Student: What is the target, and where does the binder sit on it?

Tutor: It is a bacterial protein containing a nucleotidyltransferase domain. The site spans helices, strands and loops in the C-terminal half of the sequence considered here.

Student: The target sequence is: MVRELEKLHSAGLVTASRQGNQIHYQANPDNPVFLELVAIVRKTFGIADHLRAALMPFSDRLQQAFIYGSIAKGTANTSSDIDLMLIGEGVSYSEVMERMIPLEELLGRTINPTLYSPADWVAKLKAGNSFVLRVNEQDKIKII

The starting binder, a 63-residue minibinder, is: SRAARRRRYRRHLANAKRHLRDKTEILEELRRSGRGSPRVTDYVVETIVDLRRFIAEAERKLA

Computed backbone of the complex, before any changes:
């Protein structure tokens, strides 16, 4: 704990002040990368909200939509892809990509949608498909 | 940037090709099992046609 705070202080991300026998750490808004840190946090928190808005036109045709992969597991970096599962009918891959491509530019990440009908999703699960099983059993961020 | 855009196109292409293989397998299973109604089979065929069109456009952009 203290060792990590000392690392952040030496990098200029927090400031330190002495109050009696204690060292008190606080965020450094004067750090030249502070705005970049805020932007990174907003992009991470905003991914689900942006996807939900972009998928609104399909919402009546989607049974489920969720993020999986590194974003959902919390292991992503700033260049990690967004893996998006879409379960529904009557939605074409091209329609989805028309909405995703502008969002990729906004978020600075590639979005990889996977489309299944509800029947195909269930059939793949029952057949023990390795990809579908792994996705079904891992952490997810619900979009729809 | 140009490099970021090219990387995105390559990933779009790889993802679409994976879908195409998956949908082709679904169509083959529907035909082999005889369980594919015309409506279900037509939907899978439409999906395949859409994916092939998307792939062709993406390959043209990378050429």
């Amino acid at each position: 704990m203290v060792r990590e705070l000392e690392k952040l202080h030496s990098a200029g991300l927090v400031t330190a002040s002495r109050q009696g026998n204690q060292i008190h750490y606080q965020a450094n808004p004067d750090n030249p990368v502070f705005l970049e840190l805020v932007a990174i946090v907003r992009k991470t928190f905003g991914i689900a909200d942006h996807l939900r808005a972009a998928l609104m036109p399909f919402s009546d045709r989607l049974q489920q939509a969720f993020i999986y992969g590194s974003i959902a597991k919390g292991t992503a970096n700033t260049s990690s892809d967004i893996d998006l599962m879409l379960i529904g009918e009557g939605v074409s891959y091209s329609e989805v990509m028309e909405r995703m491509i502008p969002l990729e530019e906004l978020l600075g990440r590639t979005i990889n949608p996977t489309l299944y009908s509800p029947a195909d999703w269930v059939a793949k699960l029952k057949a023990g498909n390795s990809f579908v099983l792994r996705v079904n059993e891992q952490d997810k961020i619900k979009i729809i | 940037s140009r490099a970021a855009r090219r990387r995105r196109y390559r990933r779009h292409l790889a993802n679409a090709k994976r879908h195409l293989r998956d949908k082709t397998e679904i169509l083959e299973e529907l035909r082999r099992s005889g369980r594919g109604s015309p409506r279900v089979t037509d939907y899978v065929v439409e999906t395949i046609v859409d994916l092939r069109r998307f792939i062709a456009e993406a390959e043209r952009k990378l050429a």

How do they meet?

Tutor: The binder's first helix runs from the target's E104, past N112 to Y116, to K124. Its second helix meets the target around E89, Y93 and S94. Every residue we discuss numbered above 63 is the target's, and the rest are the binder's. All structures and binding effects here are computed, with no experimental measurement behind them. Each mutant is compared with the template, the best design so far.

Student: What does L30K do?

Tutor: It is predicted to improve binding. L30, in the first helix, has no lasting contact with the target, whereas lysine forms a salt bridge with D120. The gain probably comes from putting a positive charge within reach of that carboxylate. K30 joins the template.

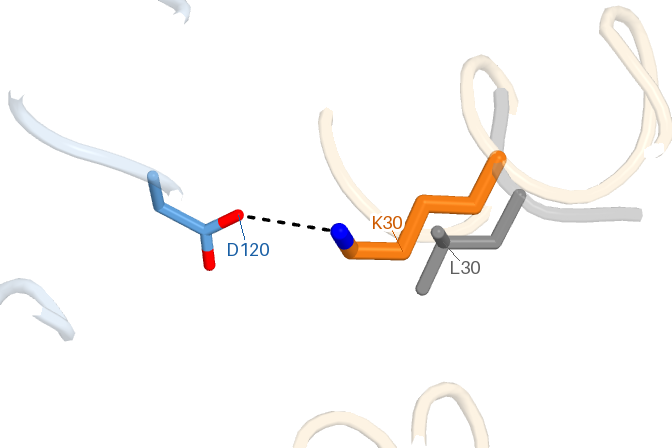
L30K beside the target's D120, with the old side chain gray, the new one orange and target residues blue. Throughout, dashed lines are the polar contacts of just the one model drawn; the text follows the consensus of the predictions, so the two can differ.

Student: And A16R, in the same helix?

Tutor: Computed binding goes down, so A16 stays. Alanine rests against the target's Y93, and arginine hydrogen-bonds to it instead. Nearby, the binder's H12 leaves M97 for T110 and N112, and R8 loses a salt bridge with E105. The long side chain seems to disturb its neighbors.

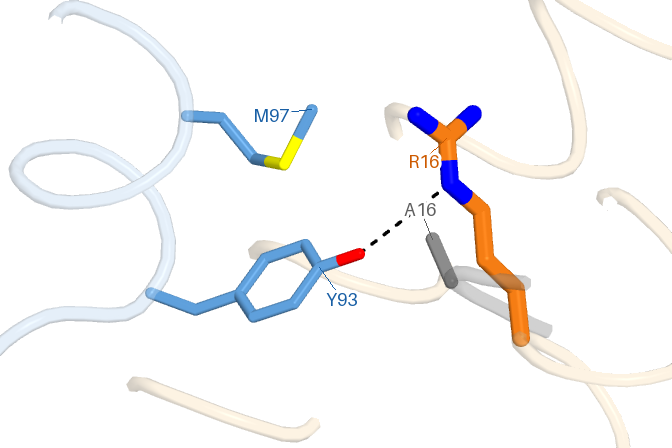
A16R with the target's Y93 and M97.

Student: What about N15H?

Tutor: This mutant scores above the template and replaces it. Histidine gives up asparagine's hydrogen bond to the target's Y93, but keeps the packing on N112 and the bond to the P113 backbone. It also packs against P113, and the binder's D50 gains a hydrogen bond to S92. A flat ring may cover this strand better.

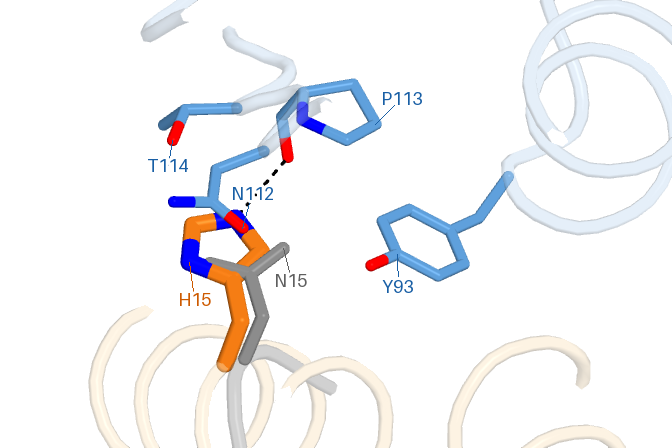
N15H with the target's Y93, N112, P113 and T114.

Student: How does R11V/K23E/L51E fare?

Tutor: It is predicted to weaken binding greatly, and is discarded. No reliable bound arrangement emerges, so I can only describe what is replaced: R11 pairs with the target's D81 and touches T110, K23 bonds to the L115 backbone, and L51 packs on Y93. Removing positive charges and adding negative ones may suit this acidic site poorly, but no edit can be singled out.

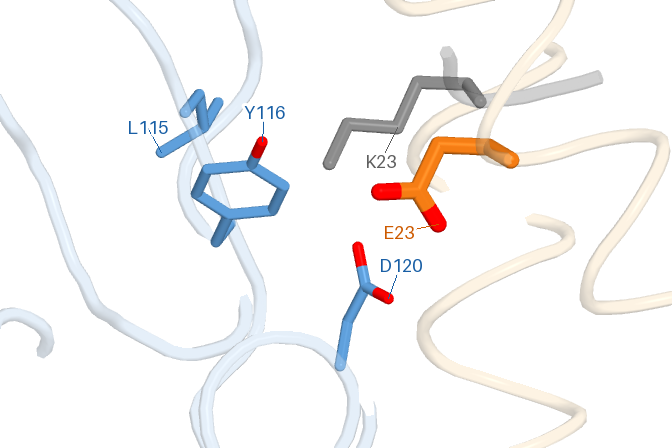
K23E with the target's L115, Y116 and D120.

Student: What happens with H12Q?

Tutor: Computed binding drops sharply, and the template keeps H12. Glutamine preserves the hydrogen bond to the target's E104 but loses histidine's packing against M97, I101 and E104. The binder's H15 gains a bond to T114, while R8 and A16 lose packing. Apparently the hydrogen bond alone is not enough at this position.

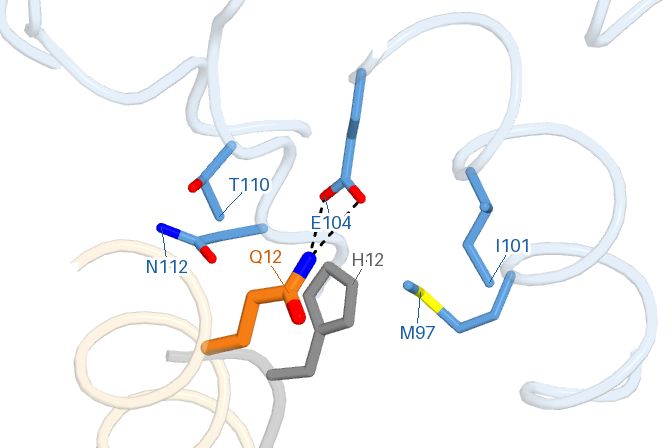
H12Q with the target's M97, I101, E104, T110 and N112.

Student: And K23W?

Tutor: It is computed to be unfavorable, so lysine remains. Tryptophan retains the hydrogen bond to the target's L115 backbone and adds packing on L115, so the contacts do not explain the decline. Losing a positive charge near D120 is one possibility.

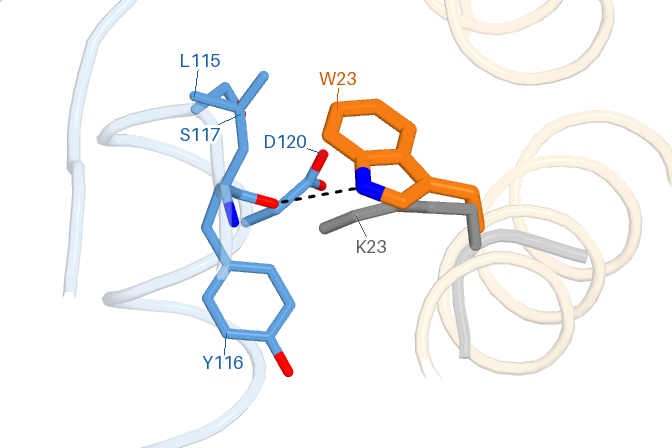
K23W with the target's L115, Y116, S117 and D120.

Student: What does K30Y/D50V give?

Tutor: It scores far below the template and is dropped. Tyrosine loses the salt bridge to the target's D120 and finds no stable substitute. In the second helix, D50 hydrogen-bonds to S92, S94 and the backbone of Y93 and S94, which valine's side chain cannot do. Valine packs on Y93 and T114 instead, and the binder shifts, loosening contacts at its positions 8, 11 and 12. Both edits plausibly contribute.

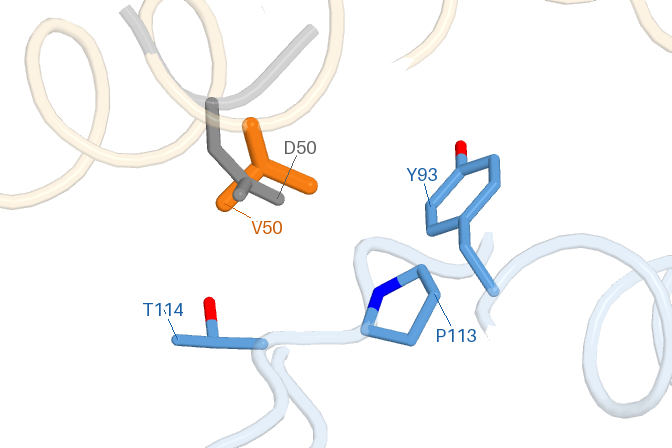
D50V with the target's Y93, P113 and T114, the old binder overlaid on the new pose.

Student: What about D50G alone?

Tutor: That is predicted to impair binding, and D50 stays. Glycine only grazes the target's Y93 and S94, leaving aspartate's hydrogen bonds unmade. The binder's A16 also loses its contact with Y93, though H15 gains a bond to T114. This suggests the carboxylate is a useful anchor, as aspartate often is against backbone amides at the start of a helix.

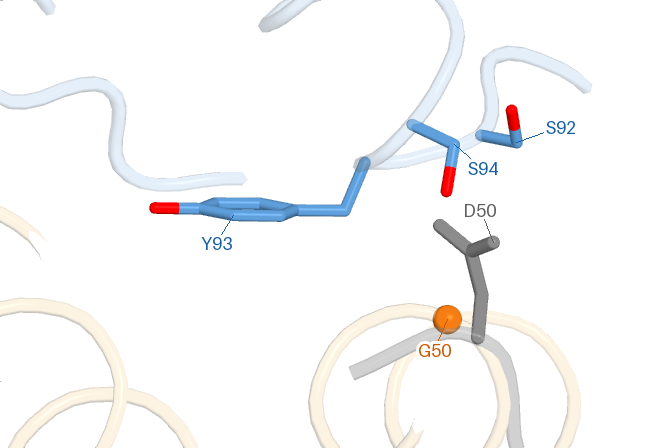
D50G with the target's S92, Y93 and S94.

Student: How about H12N/H19L?

Tutor: The pair is predicted to strengthen binding and becomes the template. N12 keeps the hydrogen bond to the target's E104 and the packing on M97, while giving up packing on I101 and E104. L19 still lies against Y93 and T114, but loses histidine's contacts with L115, including a backbone hydrogen bond.

Student: How does that compare with glutamine at 12?

Tutor: Asparagine retains M97 where glutamine does not, which may matter. Leucine may also suit the face of Y93 better than a polar ring does. With both changed together, neither can take the credit.

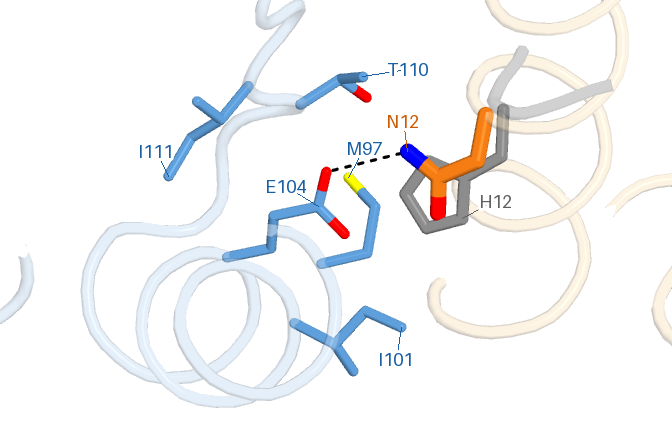
H12N with the target's M97, I101, E104, T110 and I111.

Student: What is the effect of R11K/D42R/E57R?

Tutor: Computed binding goes up, and all three edits enter the template. K11 preserves arginine's salt bridge with the target's D81 and its packing on T110. In the second helix, R57 hydrogen-bonds to S94, where glutamate had no consistent partner, and position 42 makes no lasting contact before or after. The binder's R39 also gains a salt bridge with E89. The new contacts and greater positive charge may both help, but the edits are not separated.

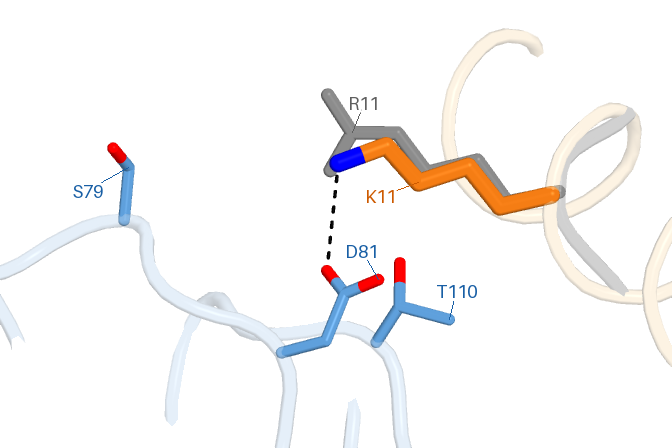
R11K with the target's S79, D81 and T110.

Student: And Y43F?

Tutor: Predicted binding is essentially unchanged, so the template keeps Y43. Without the hydroxyl, the hydrogen bond to the target's V91 backbone disappears. The ring still packs on E89 and S117, and trades G90 for L115. Elsewhere, the binder's V40 gains contact with A119 and D50 loses its bond to S92. The ring seems to matter more than the hydroxyl.

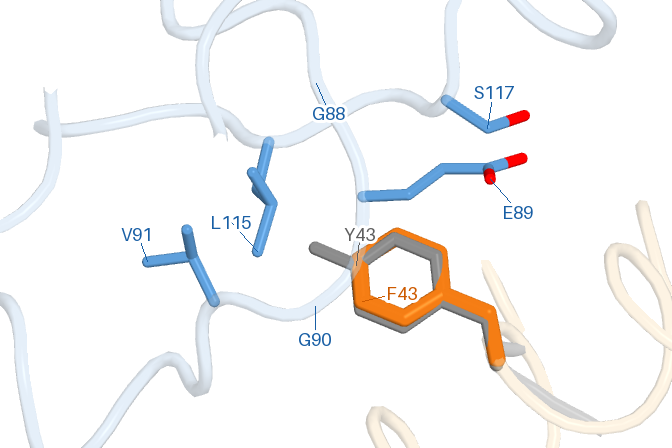
Y43F with the target's G88, E89, G90, V91, L115 and S117.

Student: What does D22T do?

Tutor: It scores level with the template, and is not adopted. D22 hydrogen-bonds to the target's Y116 and forms a salt bridge with K124, while threonine merely brushes Y116. Those polar contacts apparently add little net benefit, perhaps because water competes for them.

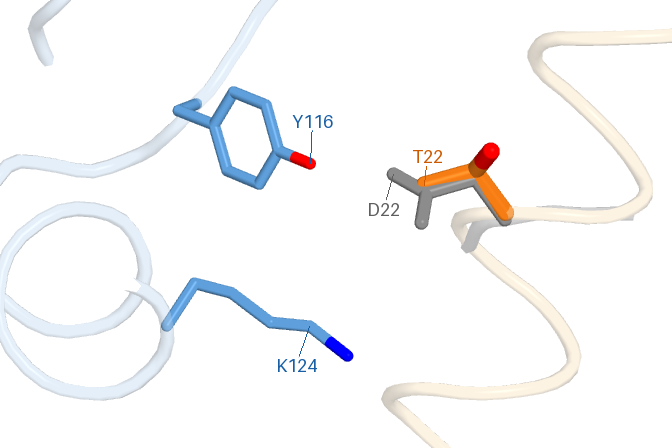
D22T with the target's Y116 and K124.

Student: What about K23R/R39E?

Tutor: This is computed to be strongly unfavorable, and the template stands. R23 keeps the bond to the target's L115 backbone and adds packing on Y116. At binder position 39, the salt bridge with E89 gives way to two negative charges close together. That repulsion is the likelier cause, though arginine at 23 is not tested alone.

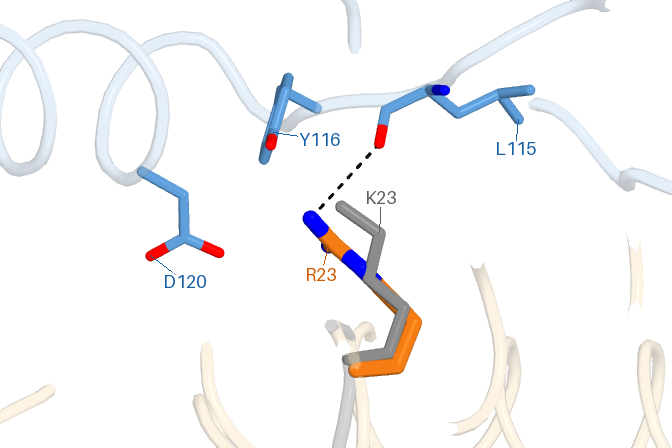
K23R with the target's L115, Y116 and D120.

Student: How does V40K/L51F turn out?

Tutor: It is predicted to weaken binding, so neither edit is kept. V40 lightly touches the target's E89, S117, A119 and D120, whereas lysine just skims A119 and forms no salt bridge. F51 packs on Y93 as leucine does. The binder's R39 loses E89, and Y43 leaves S117 and moves its backbone bond from V91 to G90. Either larger side chain might be unsettling the second helix.

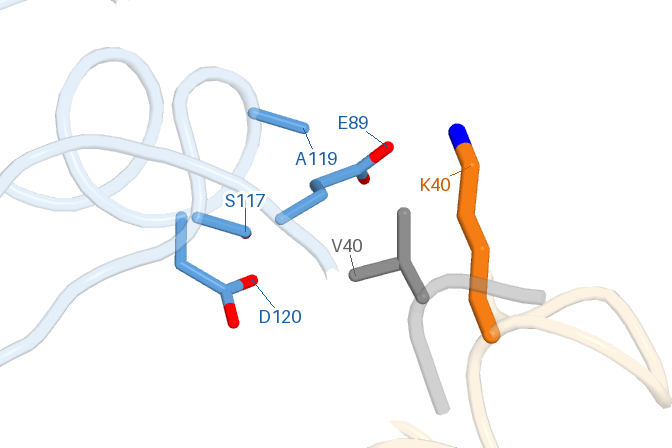
V40K with the target's E89, S117, A119 and D120.

Student: And F54I/R57T?

Tutor: Computed binding falls steeply, and both edits are set aside. F54 spans the target's Y93 and M97, while isoleucine touches Y93 and S94 and no longer reaches M97. Threonine loses arginine's hydrogen bond to S94, and the binder's A16 comes off Y93. Reduced cover of this hydrophobic patch may be the cause, although both new residues are also branched close to the backbone, which helices tend to disfavor.

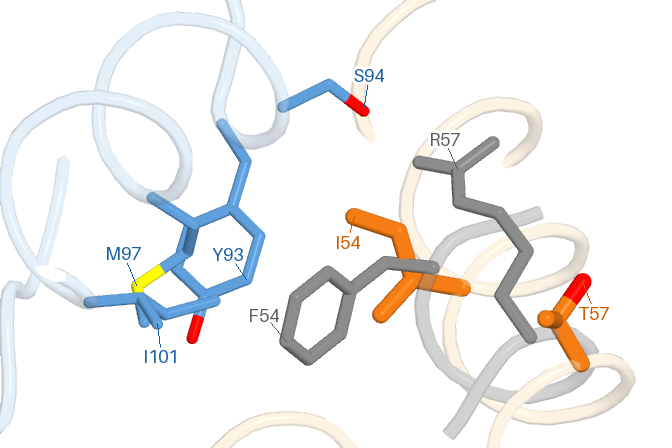
F54I/R57T with the target's Y93, S94, M97 and I101.

Student: What happens with A16L/Y43K?

Tutor: The mutant scores far below the template and is not retained. Its placement is too uncertain to read new contacts. In the template, A16 sits against the target's Y93, and Y43 lies over E89, G90 and S117 while bonding to the V91 backbone. Leucine may crowd the first spot and lysine removes the ring from the second, but their shares are unknown.

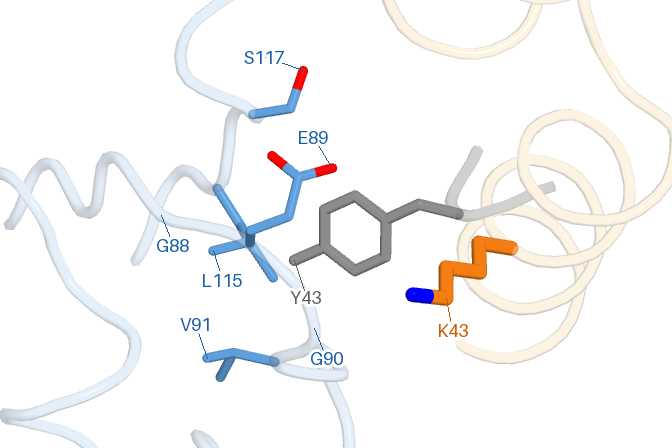
Y43K with the target's G88, E89, G90, V91, L115 and S117.

Student: What about R8K/K23L/R57P?

Tutor: It is predicted to impair binding severely, leaving the template as it is. Again there is no trustworthy model of the complex. R8 normally packs on the target's E104 and R109 and pairs with E105, K23 bonds to the L115 backbone, and R57 bonds to S94. Leucine cannot make lysine's bond, and proline could distort the second helix, but the cause cannot be pinned on one edit.

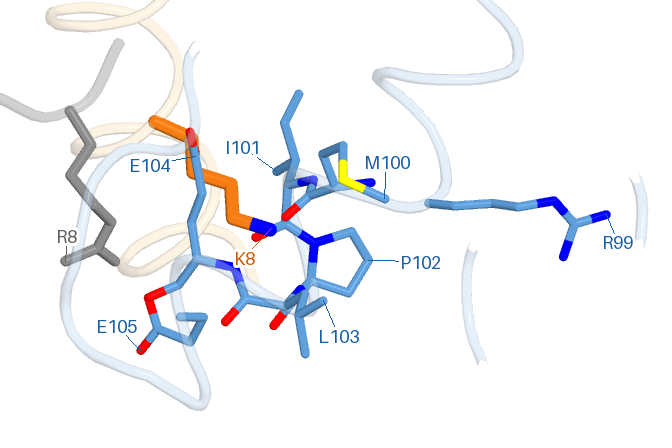
R8K with the target's R99 through E105, the mutant overlaid on the earlier design's pose.

Student: Which design is best overall?

Tutor: The one carrying R11K/N12 in place of the starting R11/H12, along with N15H/H19L/L30K/D42R/E57R. It scores far above the starting binder, and its interface is predicted with confidence.

Its sequence is: SRAARRRRYRKNLAHAKRLLRDKTEILEEKRRSGRGSPRVTRYVVETIVDLRRFIARAERKLA

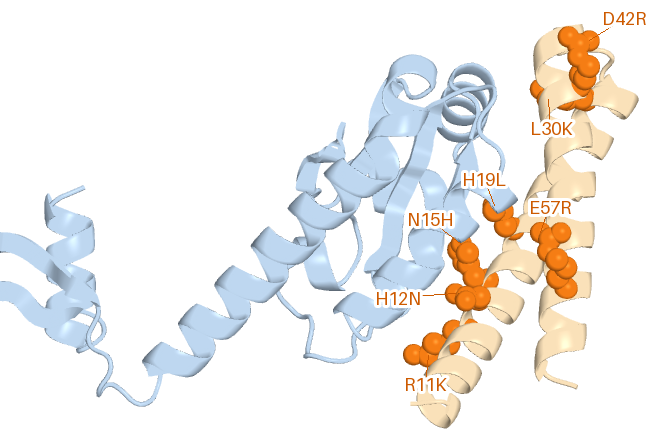
The final complex, with the target pale blue, the binder pale orange and side chains that differ from the start as orange spheres.

Student: So what does this target want from a binder?

Tutor: The predictions favor close packing around the target's Y93 and M97, supplied by a small A16 and the hydrophobic L19, L51 and F54. Beside these, they favor D50 hydrogen-bonding to the target's S92 to S94, H15 lying against N112 and P113, and a side chain at 12 that both touches M97 and bonds to E104. Binder position 43 appears to suit an aromatic ring, with or without a hydroxyl, and position 22 tolerates losing its charge.

Around that core, the predictions favor positive side chains facing the target's acids: K30 with D120, R39 with E89, K11 with D81 and R8 with E105, plus K23 at the L115 backbone and R57 at S94. Of these, only K30 and K23 are examined through single edits. The changes to avoid are arginine at 16, glutamine at 12, tryptophan at 23 and loss of D50. The combined mutants also caution against other bulky residues at 16, a negative charge near E89, removing the rings at 43 and 54, and proline within the second helix.